Mutations in a minibinder against an Mrr domain protein

The target is the restriction endonuclease type IV Mrr domain-containing protein from Methanosarcinales.

Target sequence: MGLFRKLRKVISVIFENEAEQKGDDFEKYVVDLFDEKGFSIVQWTTDMARKHTRFVESDCGPDLVLRYRQTNEIFCVECKYRSKLFKGKLQWSSPKQLGRYRTFANDNLVPFFVVIGLGGKARKPKRMFCVPLEEANYPALSPELFEKFERSPKKKFLWKNGMMK

Starting binder sequence: SNAITDQLYRKLIAKYEEIIARLQRKLAESGPSEQSEKDSRALPAYQEKLANARREYEDFKRQVAQ

Co-folded model of the target and the binder:
């Protein structure tokens, strides 16, 4: 029984009596792409969990903080799902939210990746992109940018030389 | 670096400790309500998040000491 399953169950308990909270399907899909033997989940925070506590709203860290066990490298993942492009661009964030992610990464000196699913379903995305935050310059990304970071939505994540692939 | 990872664990543990303390205080001050029911379900979830963070931090410290 893996640690990811235990943490997933904890999150489900939080939301079961709040049946309206269904927005985290893609995040769960992304977590399943990390092999539990190679990675540990240091933090897993959802939008419903943040709203539920009503504490520091500006402390909106990334969805996921992970540790690569072999090297103890720690890194952050933000998960975004979109069914389609909007006016030809991938609308993944807002200016305010992008600023918070950059501040978090800079303040903690950690690598930060945006994992984006496009098309299909949140539980079965048609396309997937893994964009380093320093390359995600705007809240709306053009195909010329995000297609450079396309990956198979079914492939397990690998960590190599400070990069997530 | 190990210093960066250590600092992040310390920040995370402190965050969960504060969230738990705030939830405990709210539950002690509140009568029955929809919000107090949500808080009572959230408390054990954050306690498990804290336990996970502490286990991860101890594992990290052991690996650094090797």
């Amino acid at each position: 029984m893996g640690l990811f399953r235990k943490l997933r169950k904890v999150i489900s308990v939080i939301f079961e009596n709040e049946a309206e909270q269904k927005g985290d399907d893609f995040e769960k899909y992304v977590v399943d792409l990390f092999d539990e033997k190679g990675f540990s989940i240091v933090q897993w925070t959802t939008d419903m969990a943040r709203k539920h506590t009503r504490f520091v709203e500006s402390d909106c860290g990334p969805d996921l903080v992970l540790r690569y066990r072999q090297t103890n490298e720690i890194f952050c993942v933000e998960c975004k799902y979109r069914s389609k492009l909007f006016k030809g661009k991938l609308q993944w964030s807002s200016p305010k939210q992008l600023g918070r992610y950059r501040t978090f990464a800079n303040d903690n000196l950690v690598p930060f990746f945006v994992v984006i699913g496009l098309g299909g379903k949140a539980r079965k995305p048609k396309r997937m992109f893994c964009v380093p935050l320093e390359e995600a310059n705007y809240p709306a990304l053009s195909p010329e940018l995000f297609e450079k970071f396309e990956r198979s939505p079914k492939k397990k994540f690998l960590w190599k030389n400070g990069m997530m692939k | 670096s190990n210093a960066i990872t250590d600092q992040l664990y310390r920040k995370l543990i402190a965050k969960y400790e504060e969230i738990i303390a705030r939830l405990q205080r709210k539950l002690a001050e509140s009568g029955p309500s929809e919000q107090s029911e949500k808080d009572s379900r959230a408390l054990p979830a954050y306690q498990e998040k804290l336990a996970n963070a502490r286990r991860e931090y101890e594992d990290f410290k052991r690996q650094v000491a090797q």

All complexes are computed models, and all binding outcomes are predictions drawn from them, not measurements.

The first candidate carries the binder mutations p.Tyr9Asp and p.Val64His. In the parent, initially the starting binder, Tyr9 of helix 1 rests against target Val42 and Arg67 and hydrogen-bonds to the latter, while Val64 of helix 2 grazes target Asn72. The candidate is predicted to perform worse than the parent and is dropped. It yields no reliable complex, but aspartate is probably too short and polar to replace the ring's packing.

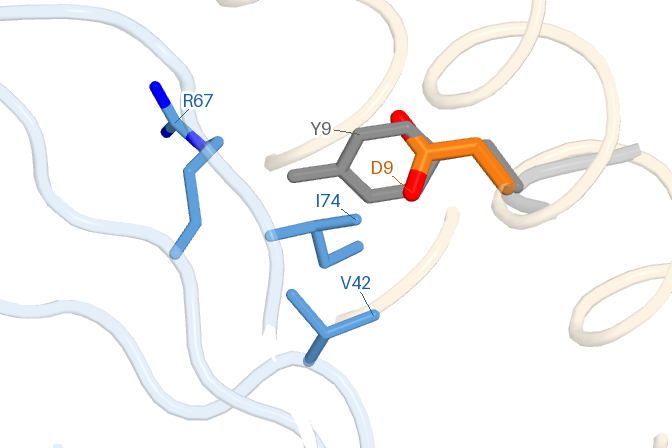
Mutation p.Tyr9Asp on the parent's pose, with the old side chain gray, the new one orange, and target Val42, Arg67 and Ile74 blue. Here and below, any dashes link polar atoms that lie close in one sampled model; a bond that most other predictions lack is treated as absent in the text.

Mutations p.Lys11Arg and p.Leu12Lys alter helix 1, where Lys11 hydrogen-bonds to target Asn108 and Leu12 lies against target Val42 and Gln43. Predicted binding is greatly reduced, and the parent stays. The pose is uncertain; a charge beside nonpolar Val42 may be costly, although neither mutation is tested alone.

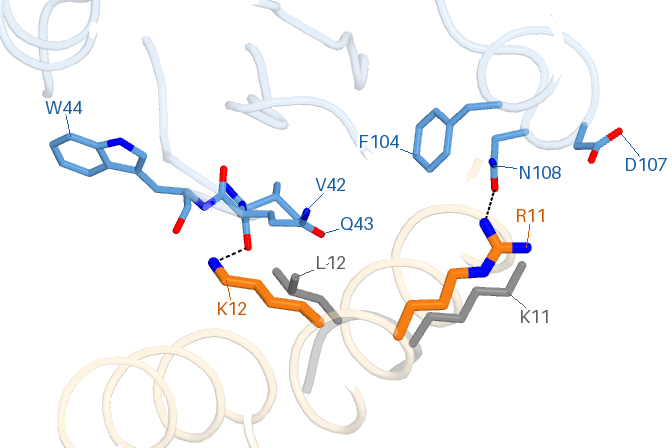
Mutations p.Lys11Arg and p.Leu12Lys near target Val42, Gln43 and Asn108.

In helix 2, p.Arg41Glu and p.Tyr46Trp replace an arginine that brushes target Asn17 and a tyrosine hydrogen-bonded to the backbone of target Ala49. The complex is expected to form about as readily, and the pair is not kept. The binder shifts, and neither new residue holds a consistent contact, suggesting that the old contacts are dispensable.

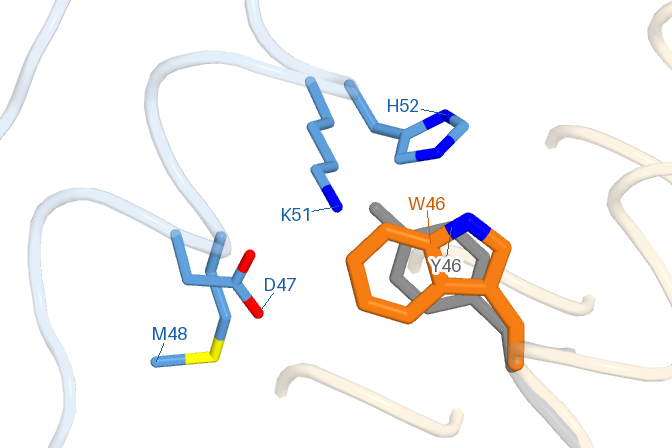
Mutation p.Tyr46Trp near target Asp47, Met48, Lys51 and His52, with the parent overlaid on the new pose.

Mutations p.Glu48Asp and p.Glu56Asn shorten two helix 2 side chains. Glu48 leans on target Val10, while Glu56 hydrogen-bonds to target Ser40 and forms a salt bridge with target Arg67. Predicted affinity decreases, so both glutamates stay. No dependable pose emerges, but shorter reach and the loss of charge at position 56 are plausible causes.

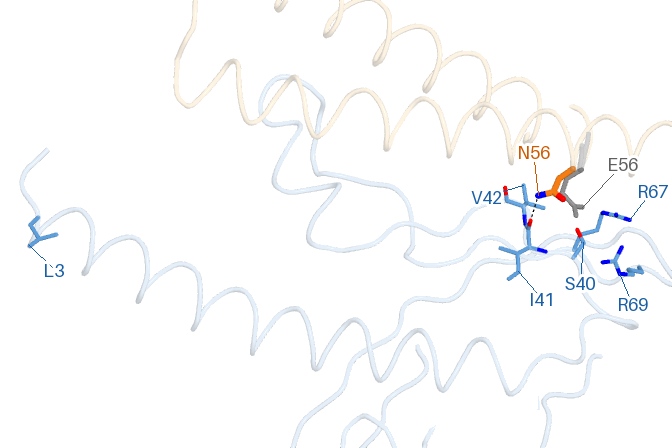
Mutation p.Glu56Asn near target Ser40, Ile41, Arg67 and Arg69.

Mutation p.Val64Ser changes only the binder valine that skims target Asn72. This candidate is predicted to perform far worse than the parent and is discarded. It cannot be placed reliably, and so slight an original contact does not explain the loss. The result also cautions against blaming the first candidate's outcome on position 9 alone.

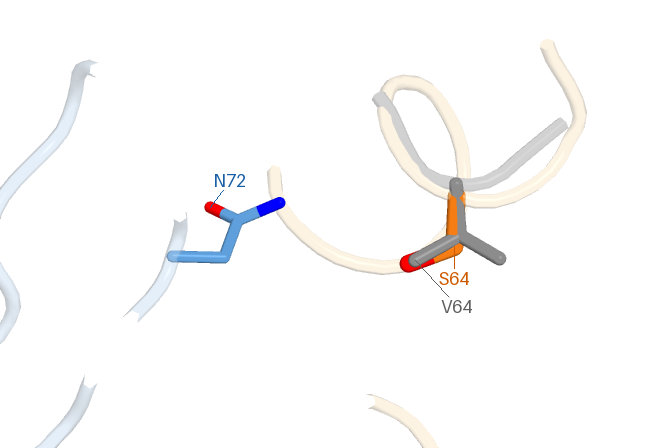
Mutation p.Val64Ser beside target Asn72, on the parent's pose.

Mutations p.Arg41Gln and p.Ala45Ser affect helix 2 residues in marginal contact with target Asn17 and Ile14, respectively. Modelled binding is sharply reduced, and neither is retained. No trustworthy pose is available to show why, though a hydroxyl may suit the nonpolar Ile14 poorly, and serine favors helices less than alanine does.

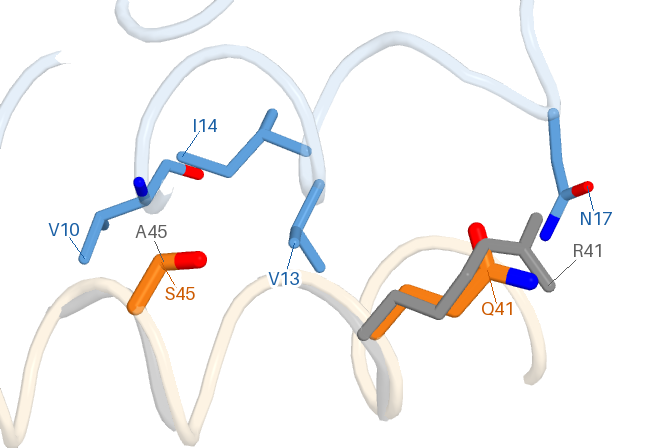
Mutations p.Arg41Gln and p.Ala45Ser on the parent's pose, near target Val10, Val13, Ile14 and Asn17.

Mutation p.Asp59Thr replaces a helix 2 aspartate that forms a salt bridge with target Arg67. The complex is predicted to form far less readily, so Asp59 stays. The new geometry is unresolved, but threonine cannot supply the charge, and its branched side chain may also strain the helix.

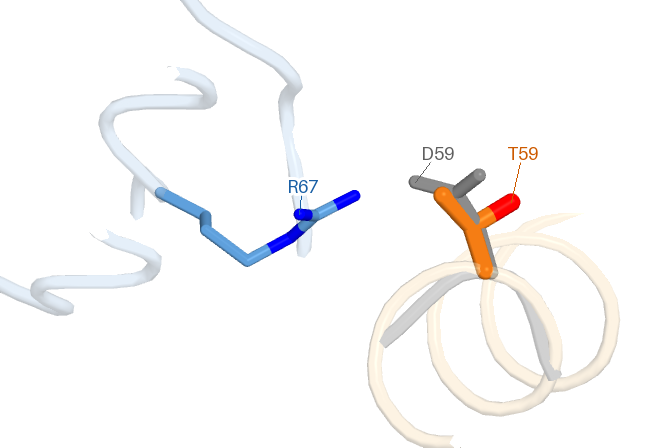
Mutation p.Asp59Thr beside target Arg67, on the parent's pose.

Mutation p.Asn52His exchanges the helix 2 asparagine that hydrogen-bonds to the backbone of Ile41, in a target strand. Computed affinity increases greatly, and this candidate becomes the parent. Histidine keeps the same bond, so the contacts alone do not explain the gain. Its ring may fill the site better while still offering a polar nitrogen.

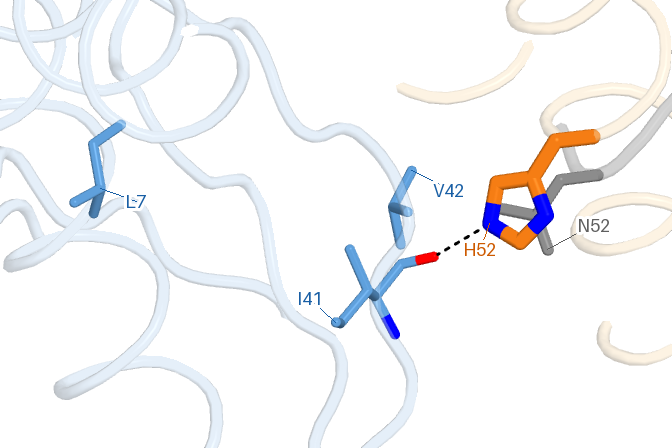
Mutation p.Asn52His near target Leu7, Ile41 and Val42.

At the same position, p.His52Met replaces the histidine bonded to target Ile41. The candidate is predicted to perform far worse than the parent, and histidine is retained. Methionine makes no lasting target contact, although binder Asn2 gains a hydrogen bond to target Asn72. Bulk alone appears insufficient here without a group that can bond to the target backbone.

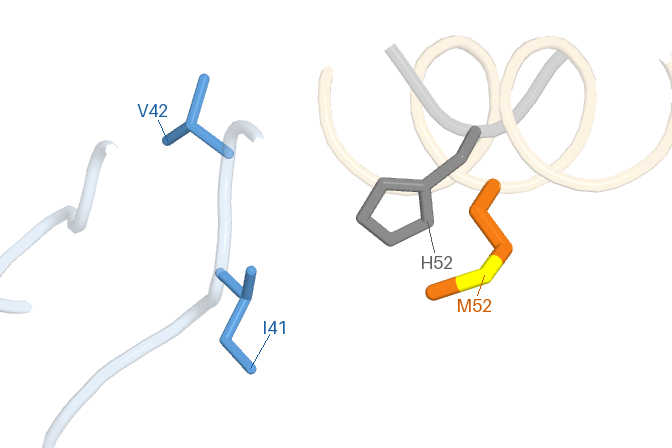
Mutation p.His52Met near target Ile41 and Val42.

Early in helix 1, p.Thr5Ser removes a methyl group from a residue that touches target Ile74 and hydrogen-bonds to the backbone of target Asn72. Predicted binding is essentially unaltered, and Thr5 stays. Serine keeps the Ile74 contact but loses the bond. Other adjustments may compensate: binder Tyr9 trades packing against target Arg67 for Ile74, while binder Ile19 and Arg22 settle against target Thr53 and Phe55.

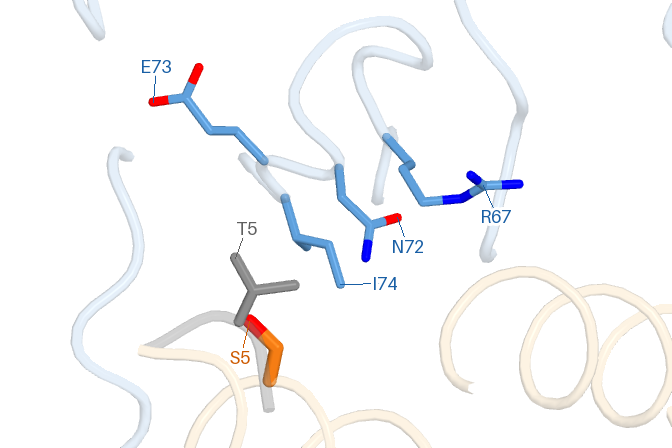
Mutation p.Thr5Ser near target Arg67, Asn72, Glu73 and Ile74.

Mutation p.Tyr46Val shrinks a helix 2 residue that, in this parent, rests on target Thr53. The complex is expected to form about as readily, and the parent is unchanged. Valine only just reaches Thr53, suggesting that the aromatic ring contributes little.

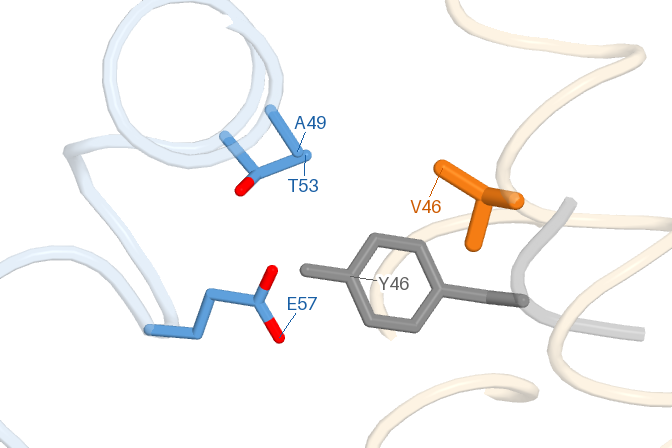
Mutation p.Tyr46Val near target Ala49, Thr53 and Glu57.

Mutations p.Arg22Glu and p.Gln63Ser involve both helices. Arg22 lightly touches target Phe55 and Val56, and Gln63 hydrogen-bonds to target Arg67 and the backbone of target Arg69. Predicted binding is enhanced, and both mutations pass into the parent. Glu22 has no persistent contact, Ser63 hydrogen-bonds to target Asn72, and binder Glu56 now also lies against target Ile41. The smaller serine may let helix 2 seat better, or the added negative charge may suit a site bearing arginines; the two effects are not separated.

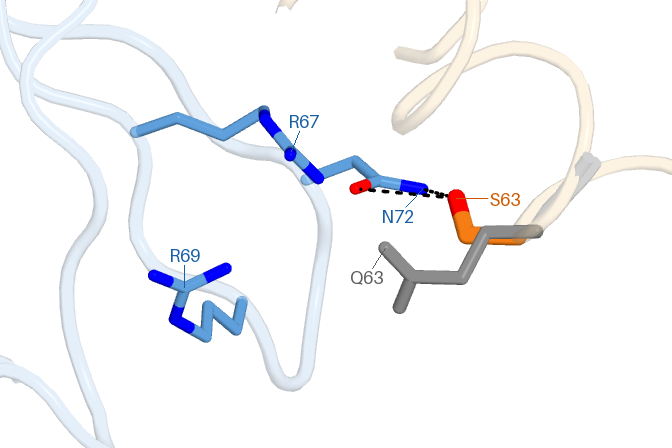
Mutation p.Gln63Ser near target Arg67, Arg69 and Asn72.

Mutation p.Glu56Asn now appears alone, replacing the glutamate that bonds to target Ser40, rests on Ile41 and pairs with Arg67. Predicted affinity decreases steeply, and glutamate stays. Asparagine makes only glancing contact with these residues and target Arg69. The site probably needs glutamate's length, its charge or both, consistent with the earlier double mutant.

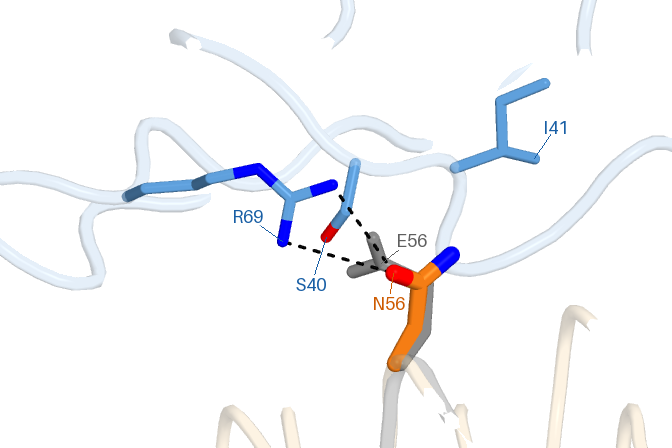
Mutation p.Glu56Asn near target Ser40, Ile41 and Arg69, with the parent overlaid on the new pose.

Mutation p.Leu8Phe enlarges a helix 1 residue lying against target Ile74 and Asn108. The candidate is predicted to perform better than the parent and replaces it. Phenylalanine keeps both contacts and also reaches target Val42, Val65 and Phe104, apparently filling a hydrophobic hollow more completely. Elsewhere, binder Glu48 meets target Val10 and Ile14, and binder His52 meets target Leu7, while binder Tyr16 loses a hydrogen bond to target Gln43.

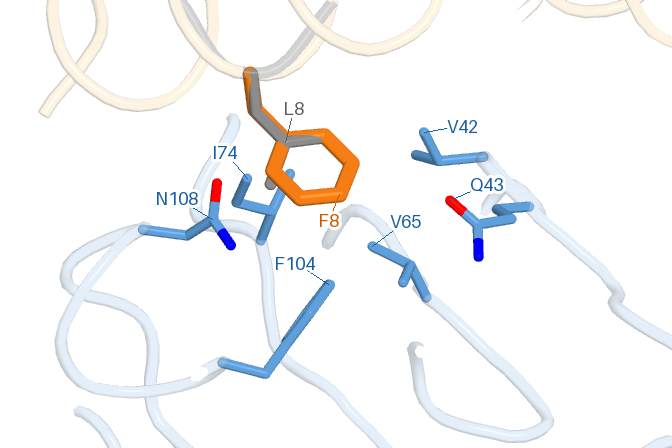
Mutation p.Leu8Phe among target Val42, Val65, Ile74, Phe104 and Asn108, with the parent overlaid on the new pose.

Mutations p.Ile4Phe and p.His52Lys replace a helix 1 isoleucine at the fringe of target Asn108, Leu109 and Val110, and the histidine that engages target Leu7 and Ile41. Modelled binding is reduced, and the pair is dropped. Phe4 sits more firmly against its neighbors, and Lys52 keeps the backbone bond but loses Leu7. Binder Phe8 gives up target Val42 and Phe104 for Val110, among other rearrangements. Either the altered seating of Phe8 or the missing histidine ring could outweigh the added contacts.

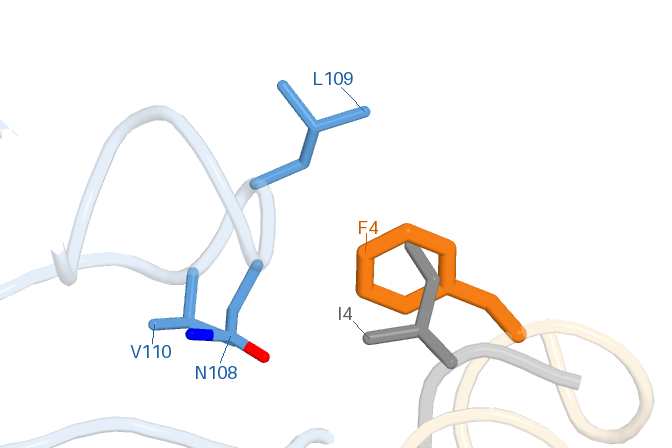
Mutation p.Ile4Phe near target Asn108, Leu109 and Val110.

Mutations p.Glu22Met and p.Tyr46Ile replace a glutamate now resting on target Phe55 and a tyrosine that touches target Ala49 and bonds to its backbone. Predicted affinity roughly holds, and the parent stays. Binder Met22 and Leu23 contact target Val56, and Ile46 contacts target Thr53, while binder Glu48 leaves target Val10 and Ile14. These peripheral contacts seem interchangeable.

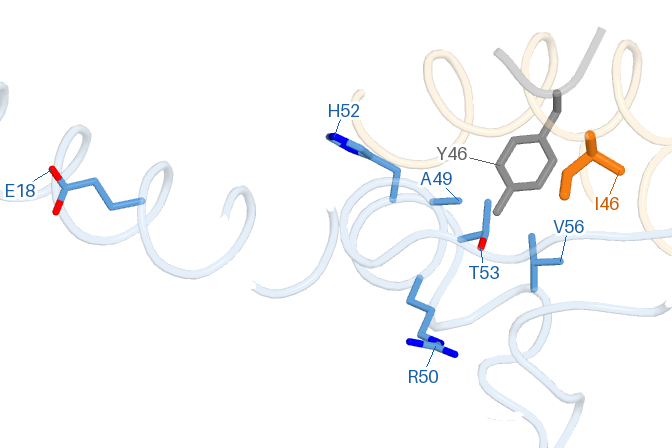
Mutation p.Tyr46Ile near target Ala49, Thr53 and Val56.

The best design of the series carries p.Leu8Phe, p.Arg22Glu, p.Asn52His and p.Gln63Ser. It has a confidently modelled interface and is predicted to bind far better than the starting binder.

Final binder sequence: SNAITDQFYRKLIAKYEEIIAELQRKLAESGPSEQSEKDSRALPAYQEKLAHARREYEDFKRSVAQ

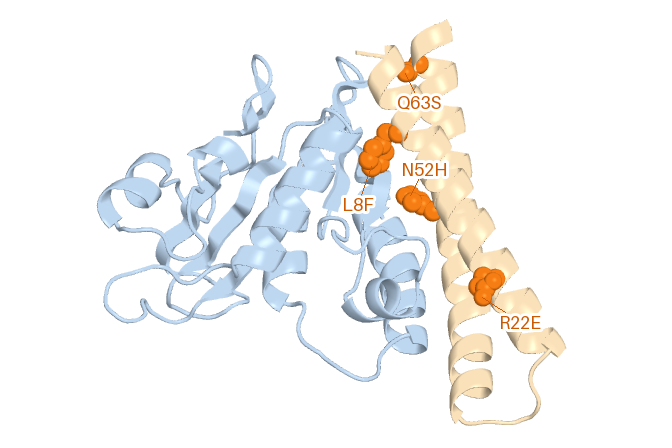
The final complex, with the target pale blue, the binder pale orange, and side chains that differ from the start as orange spheres.

The predictions favor a binder that covers the target's strands with hydrophobic side chains from helix 1 and polar ones from helix 2. On helix 1, they prefer phenylalanine at position 8, among target Val42, Val65, Ile74 and Phe104. Keeping binder Tyr9, Lys11 and Leu12 also appears useful, though that evidence comes only from paired mutations. On helix 2, they favor histidine at position 52, bonded to the backbone of target Ile41, and the acidic Glu56 and Asp59 facing target Arg67 and Arg69. Binder Glu22 and Ser63 are favored as a pair, while position 46 accepts varied side chains and position 5 tolerates serine.

The predictions disfavor methionine at binder position 52, the neutral replacements tried at 56 and 59, and serine at 64 despite that position's slight contact. Glutamine at 41 with serine at 45, and phenylalanine at 4 with lysine at 52, are also combinations to avoid.